# Substitutions in an antibody Fv designed against a DUF1330 protein

The target was a DUF1330 domain-containing protein from Burkholderiaceae.

Target sequence: MSAYVVAEVEVKDRAAYESYLPIAAEALKIYGGKFIARGGVAEALEGEPAKPRVVIIEFASAEQARRWHSSPEYAPGLKMRQAAADARLLLVDGL

Starting Fv, numbered sequentially along each chain: VH: QVQLVESGGGVVQPGGSLRLSCAASGFTFSKSSMHWVRQVPGKGLEWVAIIGPHGDAKYYADSVQGRFTISRDNSKKTLFLRMNSLRAEDTAVYYCAKLISAGLGFDYWGQGTLVTVSS VL: DIQMTQSPSTLSASVGDRVTITCRASQGVDLFLAWYQQKPGKAPKLLIYKIDTLQSGVPSRFSGSGSGTEFTLTITSLQPEDFATYYCQQGLDPYTFGQGTKVEIK

Computed backbone of the complex, before any changes:
Amino acid sequence: MSAYVVAEVEVKDRAAYESYLPIAAEALKIYGGKFIARGGVAEALEGEPAKPRVVIIEFASAEQARRWHSSPEYAPGLKMRQAAADARLLLVDGL
Amino acid sequence: QVQLVESGGGVVQPGGSLRLSCAASGFTFSKSSMHWVRQVPGKGLEWVAIIGPHGDAKYYADSVQGRFTISRDNSKKTLFLRMNSLRAEDTAVYYCAKLISAGLGFDYWGQGTLVTVSS
Amino acid sequence: DIQMTQSPSTLSASVGDRVTITCRASQGVDLFLAWYQQKPGKAPKLLIYKIDTLQSGVPSRFSGSGSGTEFTLTITSLQPEDFATYYCQQGLDPYTFGQGTKVEIK
Repeated sequence: MSAYVVAEVEVKDRAAYESYLPIAAEALKIYGGKFIARGGVAEALEGEPAKPRVVIIEFASAEQARRWHSSPEYAPGLKMRQAAADARLLLVDGL
Repeated sequence: QVQLVESGGGVVQPGGSLRLSCAASGFTFSKSSMHWVRQVPGKGLEWVAIIGPHGDAKYYADSVQGRFTISRDNSKKTLFLRMNSLRAEDTAVYYCAKLISAGLGFDYWGQGTLVTVSS
Repeated sequence: DIQMTQSPSTLSASVGDRVTITCRASQGVDLFLAWYQQKPGKAPKLLIYKIDTLQSGVPSRFSGSGSGTEFTLTITSLQPEDFATYYCQQGLDPYTFGQGTKVEIK
């Protein structure tokens, strides 16, 4: 069953965040993640707006998404993102 | 310095199998993701597969999914590509390659090994 | 997969000329754009990554520019050793190369 990582990001340090992106993208490919939304316009239809940057990543399974997030390949990028931005990451089961 | 040396290419019939090897030196192999990239004469470069540093995480181009298997032996600093159910369109020079560590480009390539699939 | 289209396919030039090669992506690739040089019988050589970052050991006559979906490799004064085929490559989804631009002696 597919699974989705939904990330809401408020970038605080743009240069640091851009240095993170290549590391994140490589780790993602290794674990089979595919962008299905990446920082496009995100409109609040109801409730409080999301953080300015919204990313949705599809994985073949929730297990694969967890492997990605906790992976040694992603770990340096995780630290860089946390220093450069405020973020919320949700793992959502697909159907 | 970084060196990548492929071997195992040759001529094989359609439906056949072949295993390529890539000997690596000059860097910490066990900390690097590794790739196969092929070049079909007249058609240019095509990325084939990636394997993570620990050998568990793998990803393949659609054109080879289900037929090719990437693997590695970190103790021998060797990358492998096992190719099954070979087709004429798999004829290419196969390179092993390494990305620049924080980057987006393949900064080291082997010299390549030729695989020819013909009847 | 993001498709990469180069133009021109072949380019005739003389030593000393300014050469421009264009690469177009089917969708935005952020900073995930690289350029390679390849000579017959040799593996590709990385020239530029992250759109405009020159790889170590690459002469300063090479430069990259662009953003979004349009990218350019420029050689400001073509040298005899620059006659080769050039490829662009995106690394966002997953890795795809342009079809190549052959730079030939006029």

All structures and binding outcomes described here were predicted computationally, and none was measured experimentally.

## 1. VH G52K

The substitution VH G52K ranked worse than the starting Fv, which remained the template. In CDR-H2, VH G52 had made only marginal contact with target I30 and E73. With lysine there, the Fv could not be placed confidently on the target. A long side chain may have lacked room, even with an acidic target residue nearby.

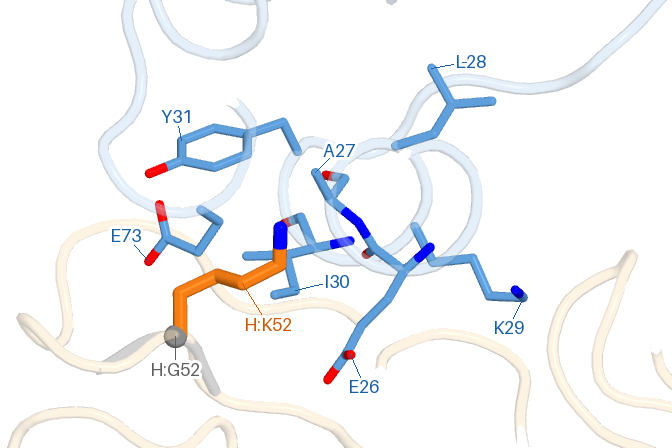
VH G52K overlaid on the template's pose near target I30, Y31 and E73, with the old side chain in gray, the new one in orange and target residues in blue. Each close-up shows one of several predicted models, with close polar atoms joined by dashes; the text counts only contacts that most of the models share.

## 2. VH L99F/G103V

VH L99F/G103V gave a predicted loss and was not kept. In the template's CDR-H3, VH L99 grazed target E26 and VH G103 grazed target P22. The variant had no reliable binding mode from which to read new contacts. Both substitutions added bulk beside a target helix, so crowding was plausible, although their effects could not be separated.

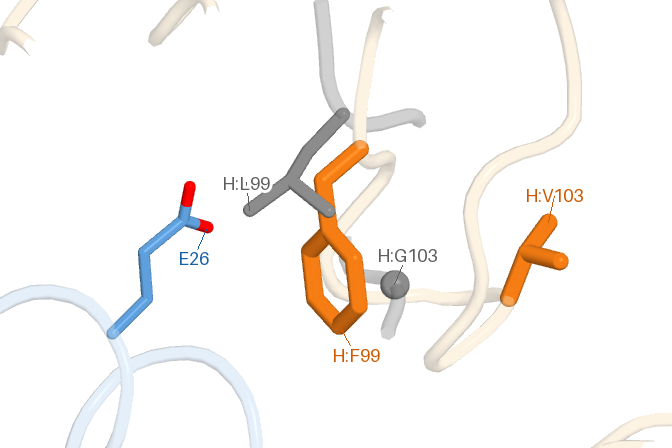
VH L99F/G103V, shown with target E26.

## 3. VH D56F

With VH D56F, the design ranked worse, and the template was retained. The CDR-H2 aspartate had lain just within reach of target R67, whereas the position of the phenylalanine variant was uncertain. Exchanging a small acidic group for an aromatic ring may have removed a loose attraction to the arginine or disturbed the loop.

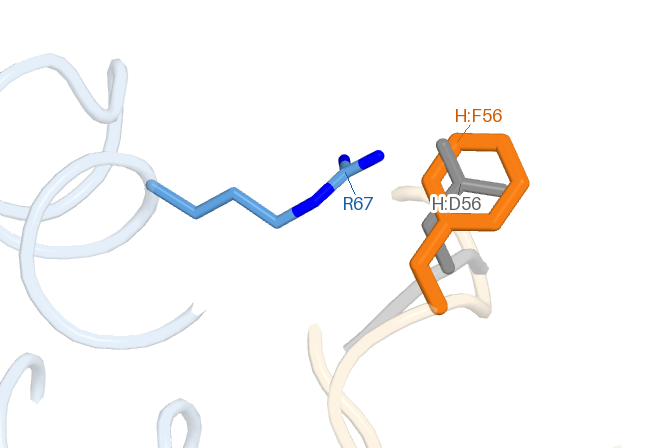
VH D56F, shown with target R67.

## 4. VH A102V/VL F32L

The ranking was essentially unchanged by VH A102V/VL F32L, and neither substitution was carried forward. Valine at VH 102 in CDR-H3 brushed target P22, as alanine had. In CDR-L1, the ring of VL F32 had covered target L21, P22 and A25, of which the smaller leucine retained only P22. VL D30 meanwhile gained packing against target L21, which may have offset the reduced coverage.

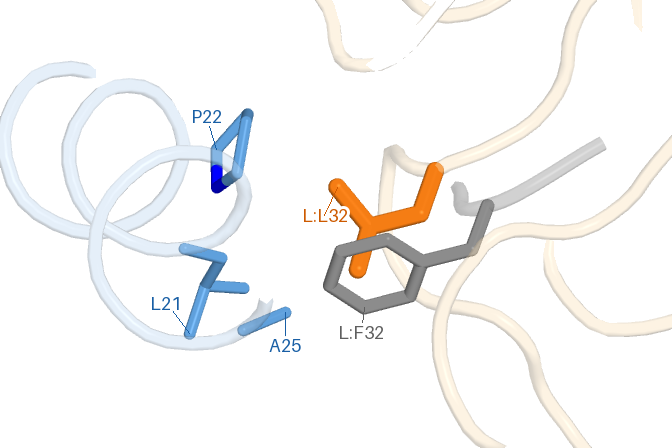
VL F32L, shown with target L21, P22 and A25.

## 5. VH S33D/VL G91K

Combining VH S33D/VL G91K produced a predicted loss, leaving the template in place. VH S33 in CDR-H1 had lightly touched target E26 and I30, and the backbone of VL G91 in CDR-L3 had hydrogen-bonded to target K29. No dependable complex emerged for the variant. Each substitution put a charge near a like charge on the target, so repulsion at either site could have contributed.

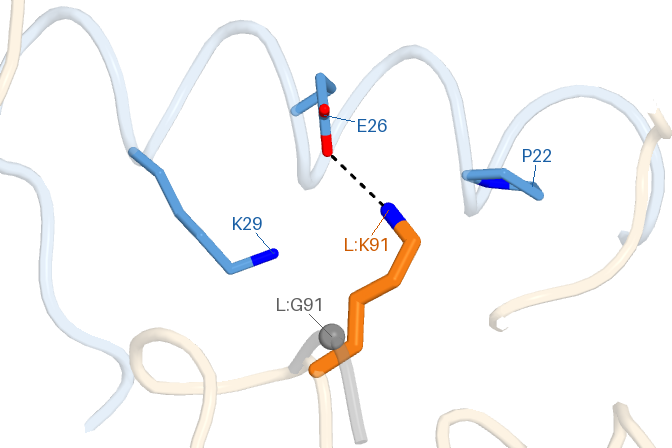
VL G91K, shown with target P22, E26 and K29.

## 6. VL P94Q/Y95W

VL P94Q/Y95W ranked worse and was discarded. Both CDR-L3 positions had faced target K29, with VL Y95 packed against it and VL P94 at the fringe of contact. The new contacts could not be established. Tryptophan preserved aromatic character but may have been too large, and removing the proline may have loosened the loop.

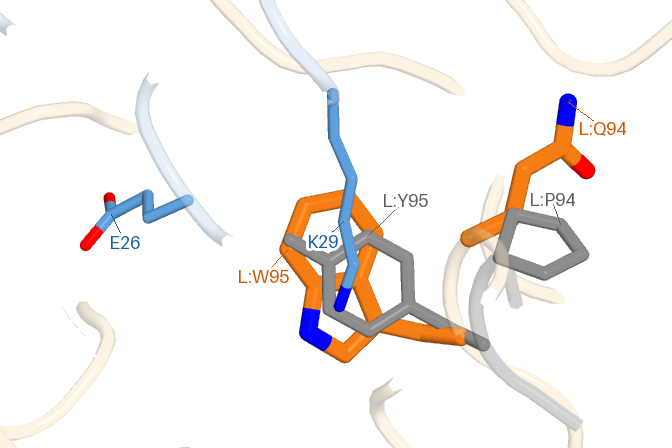
VL P94Q/Y95W, shown with target E26 and K29.

## 7. VL P94G/Y95S

At the same positions, VL P94G/Y95S also gave a predicted loss against the template and was dropped. Its placement on the target was unresolved. Serine was probably too short to replace the tyrosine ring along target K29, and glycine would make the loop more flexible. Because designs 6 and 7 both removed the proline, neither isolated the role of the tyrosine.

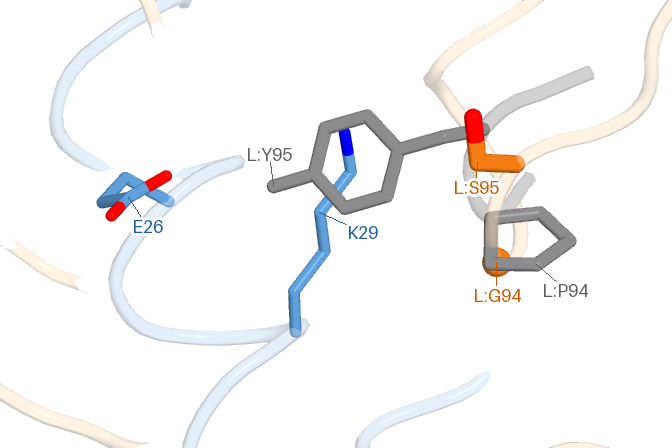
VL P94G/Y95S, shown with target E26 and K29.

## 8. VH D56E/Y59I

The design carrying VH D56E/Y59I ranked worse, so the template stood. In CDR-H2, VH D56 had skirted target R67 and VH Y59 had rested on target G32, but the variant was not docked with confidence. Glycine leaves the backbone accessible to a flat ring, an arrangement that branched isoleucine may reproduce poorly. Glutamate conserved the charge at VH 56, although its extra length could also have mattered.

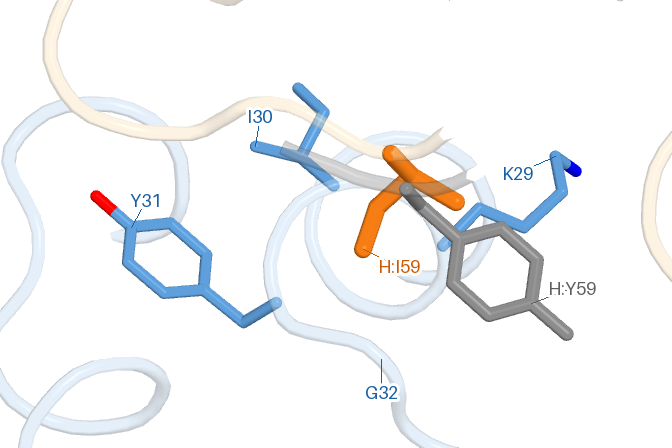
VH Y59I, shown with target K29, I30, Y31 and G32.

## 9. VH K58M/VL D93W

VH K58M/VL D93W led to a predicted loss and was not adopted. The original contacts were slight: VH K58 in CDR-H2 with target I30, and VL D93 in CDR-L3 with target K29 and K34. The variant yielded no trustworthy interface. A bulky indole may have fitted poorly beside the two target lysines, but an effect of the methionine could not be excluded.

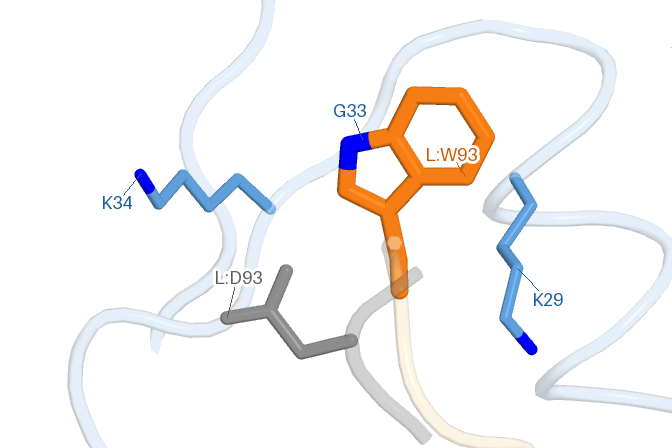
VL D93W overlaid on the template's pose, with target K29, G33 and K34.

## 10. VH H54S/A102S

VH H54S/A102S ranked better and became the template. VH H54 in CDR-H2 had packed against target P72, whereas the serine made no persistent target contact. In CDR-H3, VH S102 kept the glancing contact of alanine with target P22. The contacts therefore did not explain the predicted gain, and neither substitution could be credited alone.

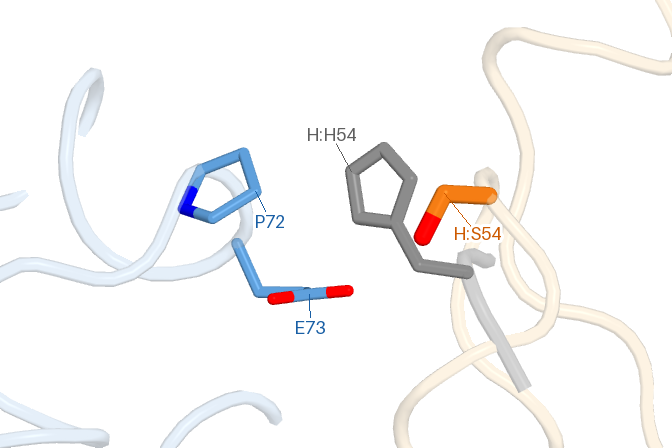
VH H54S, shown with target P72 and E73.

## 11. VH L99D/VL D30E

Relative to the new template, VH L99D/VL D30E caused a large predicted loss and was rejected. In that template, VH L99 packed against target E26, while VL D30 in CDR-L1 lay against target R38 and formed a salt bridge with it. The variant had no well-defined pose. Aspartate at VH 99 may have both removed packing and repelled target E26, and the longer glutamate at VL 30 may have misaligned the salt bridge.

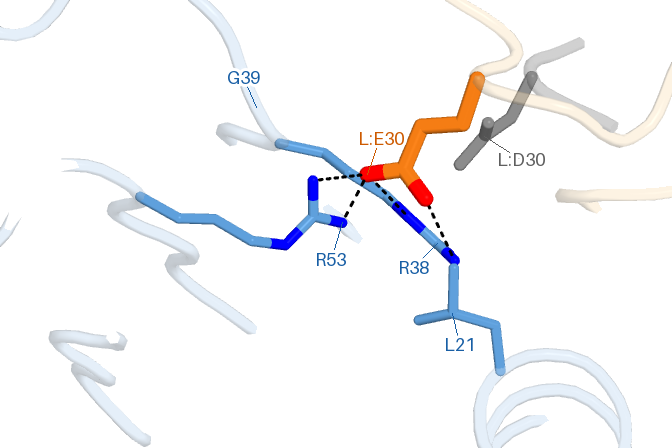
VL D30E, shown with target L21, R38, G39 and R53.

## 12. VL D93Q

VL D93Q ranked about level with the template and was not retained. Where aspartate had only grazed target K29, glutamine packed against target K34 and F35 and hydrogen-bonded to the F35 backbone. Elsewhere, VH A57 lost its packing on target I30. The negative charge thus appeared dispensable in this template, but the added local contacts brought no net predicted gain.

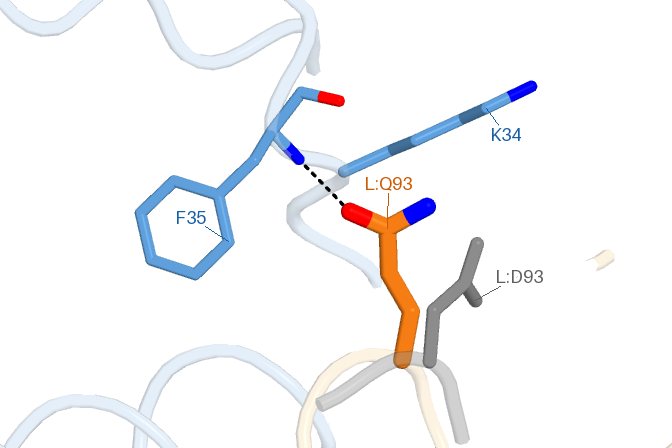
VL D93Q, shown with target K34 and F35.

## 13. VH G103S/L104A

The CDR-H3 pair VH G103S/L104A ranked far worse, and the template was unchanged. VH L104 had packed against target P22, which VH G103 touched only lightly. Contacts in the variant were too uncertain to assign. Alanine probably could not reach the nonpolar proline ring as leucine had, and serine may have restricted a backbone conformation available to glycine.

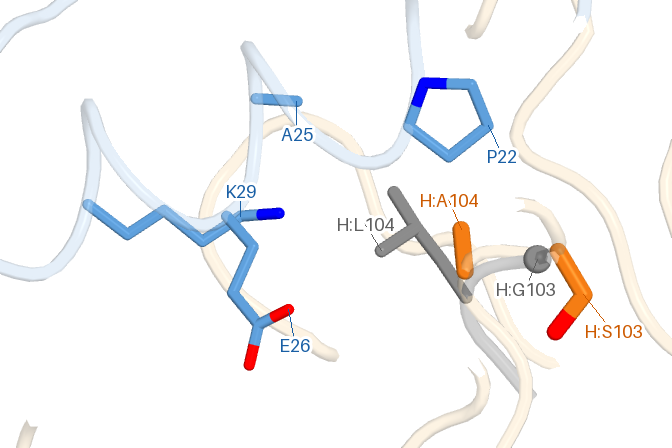
VH G103S/L104A, shown with target P22, A25, E26 and K29.

## 14. VH P53K/I100A

VH P53K/I100A produced a large predicted gain, and both substitutions entered the template. In CDR-H2, VH P53 had packed only against target E73. Lysine packed against both target P72 and E73, hydrogen-bonded to the P72 backbone and used its own backbone to bond to E73. VH A57 lost its packing on target I30, and VH 100 in CDR-H3 had no stable target contact before or after.

Unlike proline, lysine has a backbone NH to donate, and its long, positive side chain should suit a site bearing a carbonyl and a glutamate. This made VH P53K the more evident explanation, although an indirect effect of VH I100A remained possible.

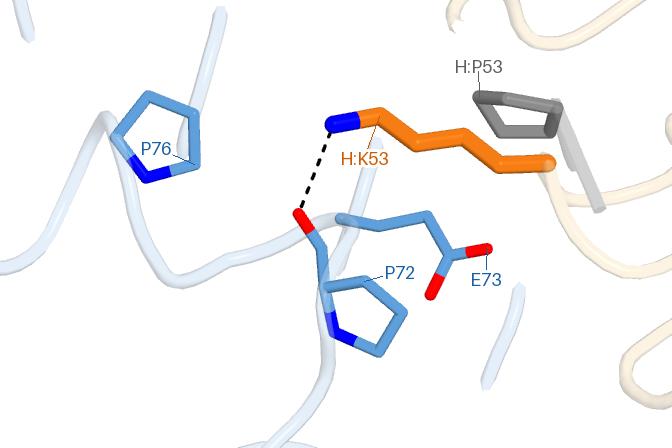
VH P53K, shown with target P72, E73 and P76.

## 15. VH S33N

The single substitution VH S33N ranked far worse and was set aside. The serine had sat at the edge of target E26, I30 and E73, and no convincing complex was obtained with asparagine. Since asparagine is uncharged, limited space offered a simpler explanation than repulsion, and one that also fitted the similarly sized aspartate in design 5.

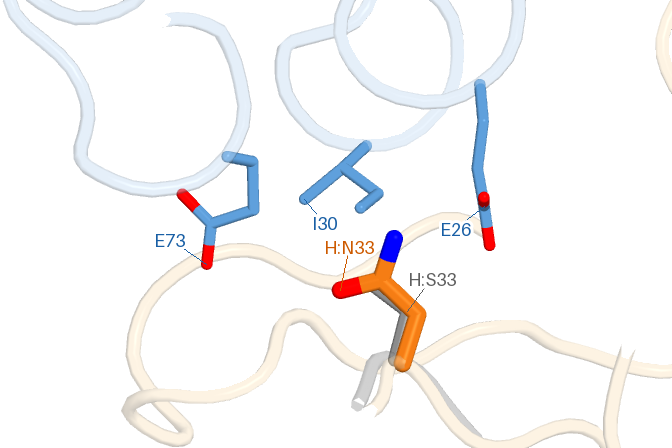
VH S33N overlaid on the template's pose, with target E26, I30 and E73.

## 16. VH L104V/VL P94G

For VH L104V/VL P94G, the predicted loss was large, and the template was kept. Valine at VH 104 still packed against target P22. VL P94 had packed against target K29 in this template, but glycine scarcely reached it, and neighbouring VL D93 lost a salt bridge to target K34. These changes suggested that the proline organized CDR-L3, consistent with designs 6 and 7, although the shorter valine may also have contributed.

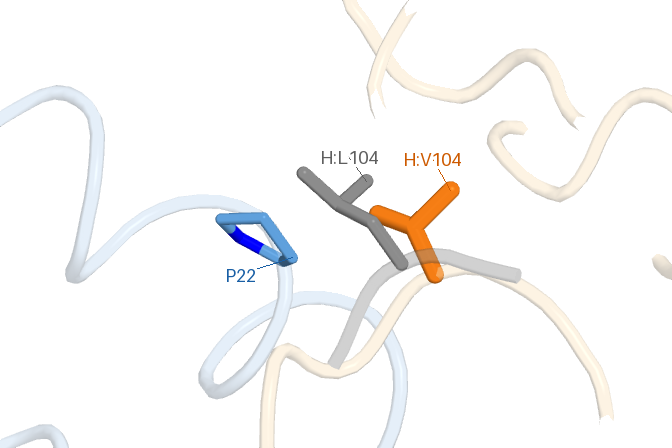
VH L104V, shown with target P22.

## 17. VH K58S

VH K58S ranked better and was carried forward. Serine, like lysine, made only marginal contact with target I30, but nearby VH D56 gained a hydrogen bond from its backbone to target R67. The benefit may therefore have been indirect, with a small polar residue allowing CDR-H2 to settle against the target. The longer methionine in design 9 need not have had that effect.

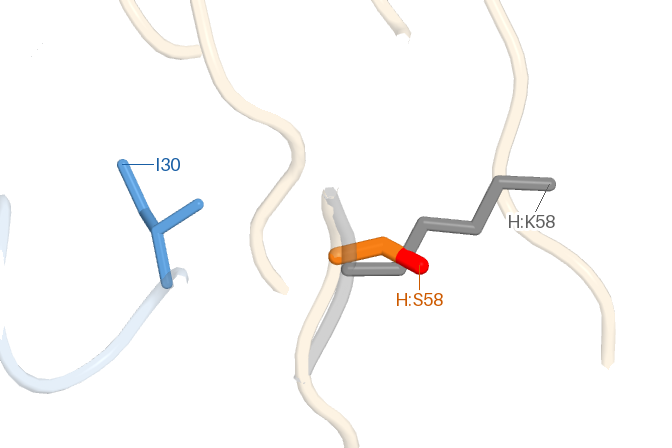
VH K58S, shown with target I30.

## Final design and preferences of the target

Design 17 was the best overall and ranked far better than the starting Fv. It carried VH P53K/H54S/K58S/I100A/A102S with an unchanged VL, and its interface was predicted with confidence.

Final sequence: VH: QVQLVESGGGVVQPGGSLRLSCAASGFTFSKSSMHWVRQVPGKGLEWVAIIGKSGDASYYADSVQGRFTISRDNSKKTLFLRMNSLRAEDTAVYYCAKLASSGLGFDYWGQGTLVTVSS VL: DIQMTQSPSTLSASVGDRVTITCRASQGVDLFLAWYQQKPGKAPKLLIYKIDTLQSGVPSRFSGSGSGTEFTLTITSLQPEDFATYYCQQGLDPYTFGQGTKVEIK

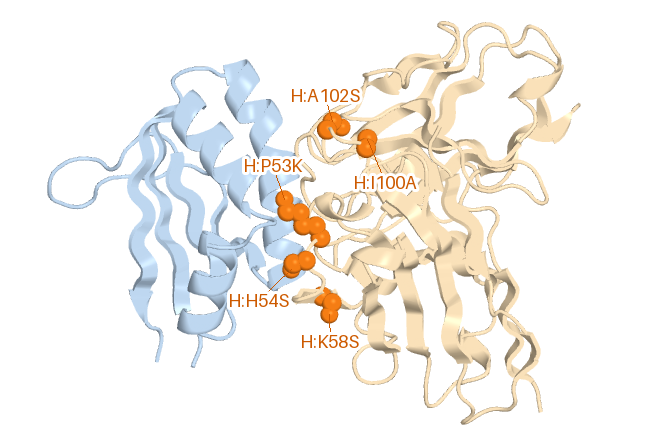
The final complex, with the target in pale blue, the Fv in pale orange and side chains that differ from the start as orange spheres.

Along the target helix spanning L21 to Y31, the predictions favored nonpolar and aromatic packing supported by hydrogen bonds. VL F32 covered target L21, P22 and A25, although leucine was tolerated there in one pair, and VH L104 also met P22. VH L99 and VH I50 packed against target E26, which accepted a hydrogen bond from VH H35. Target K29 was held by the rings of VL P94, VL Y95 and VH Y59 and by the backbone of VL G91.

On the target strands, the favored design paired acidic with basic residues, VL D30 with target R38 and VL D93 with target K34, while VL L92 packed against target F35 and R38. Around target R67, P72 and E73, the predictions favored a polar CDR-H2, with lysine at VH 53, aspartate at VH 56 and serines at VH 54 and VH 58. In the final complex, VH S54 also hydrogen-bonded to target E73. Of the retained substitutions, only VH K58S was tested alone.

Single substitutions argued against larger residues at VH S33 and VH G52 and an aromatic ring at VH D56, even though these positions made little contact at the time. Paired substitutions argued, less directly, against shortening VH L104 or replacing VH L99, VH G103, VL P94 or VL Y95, and against placing like charges beside target E26 or K29.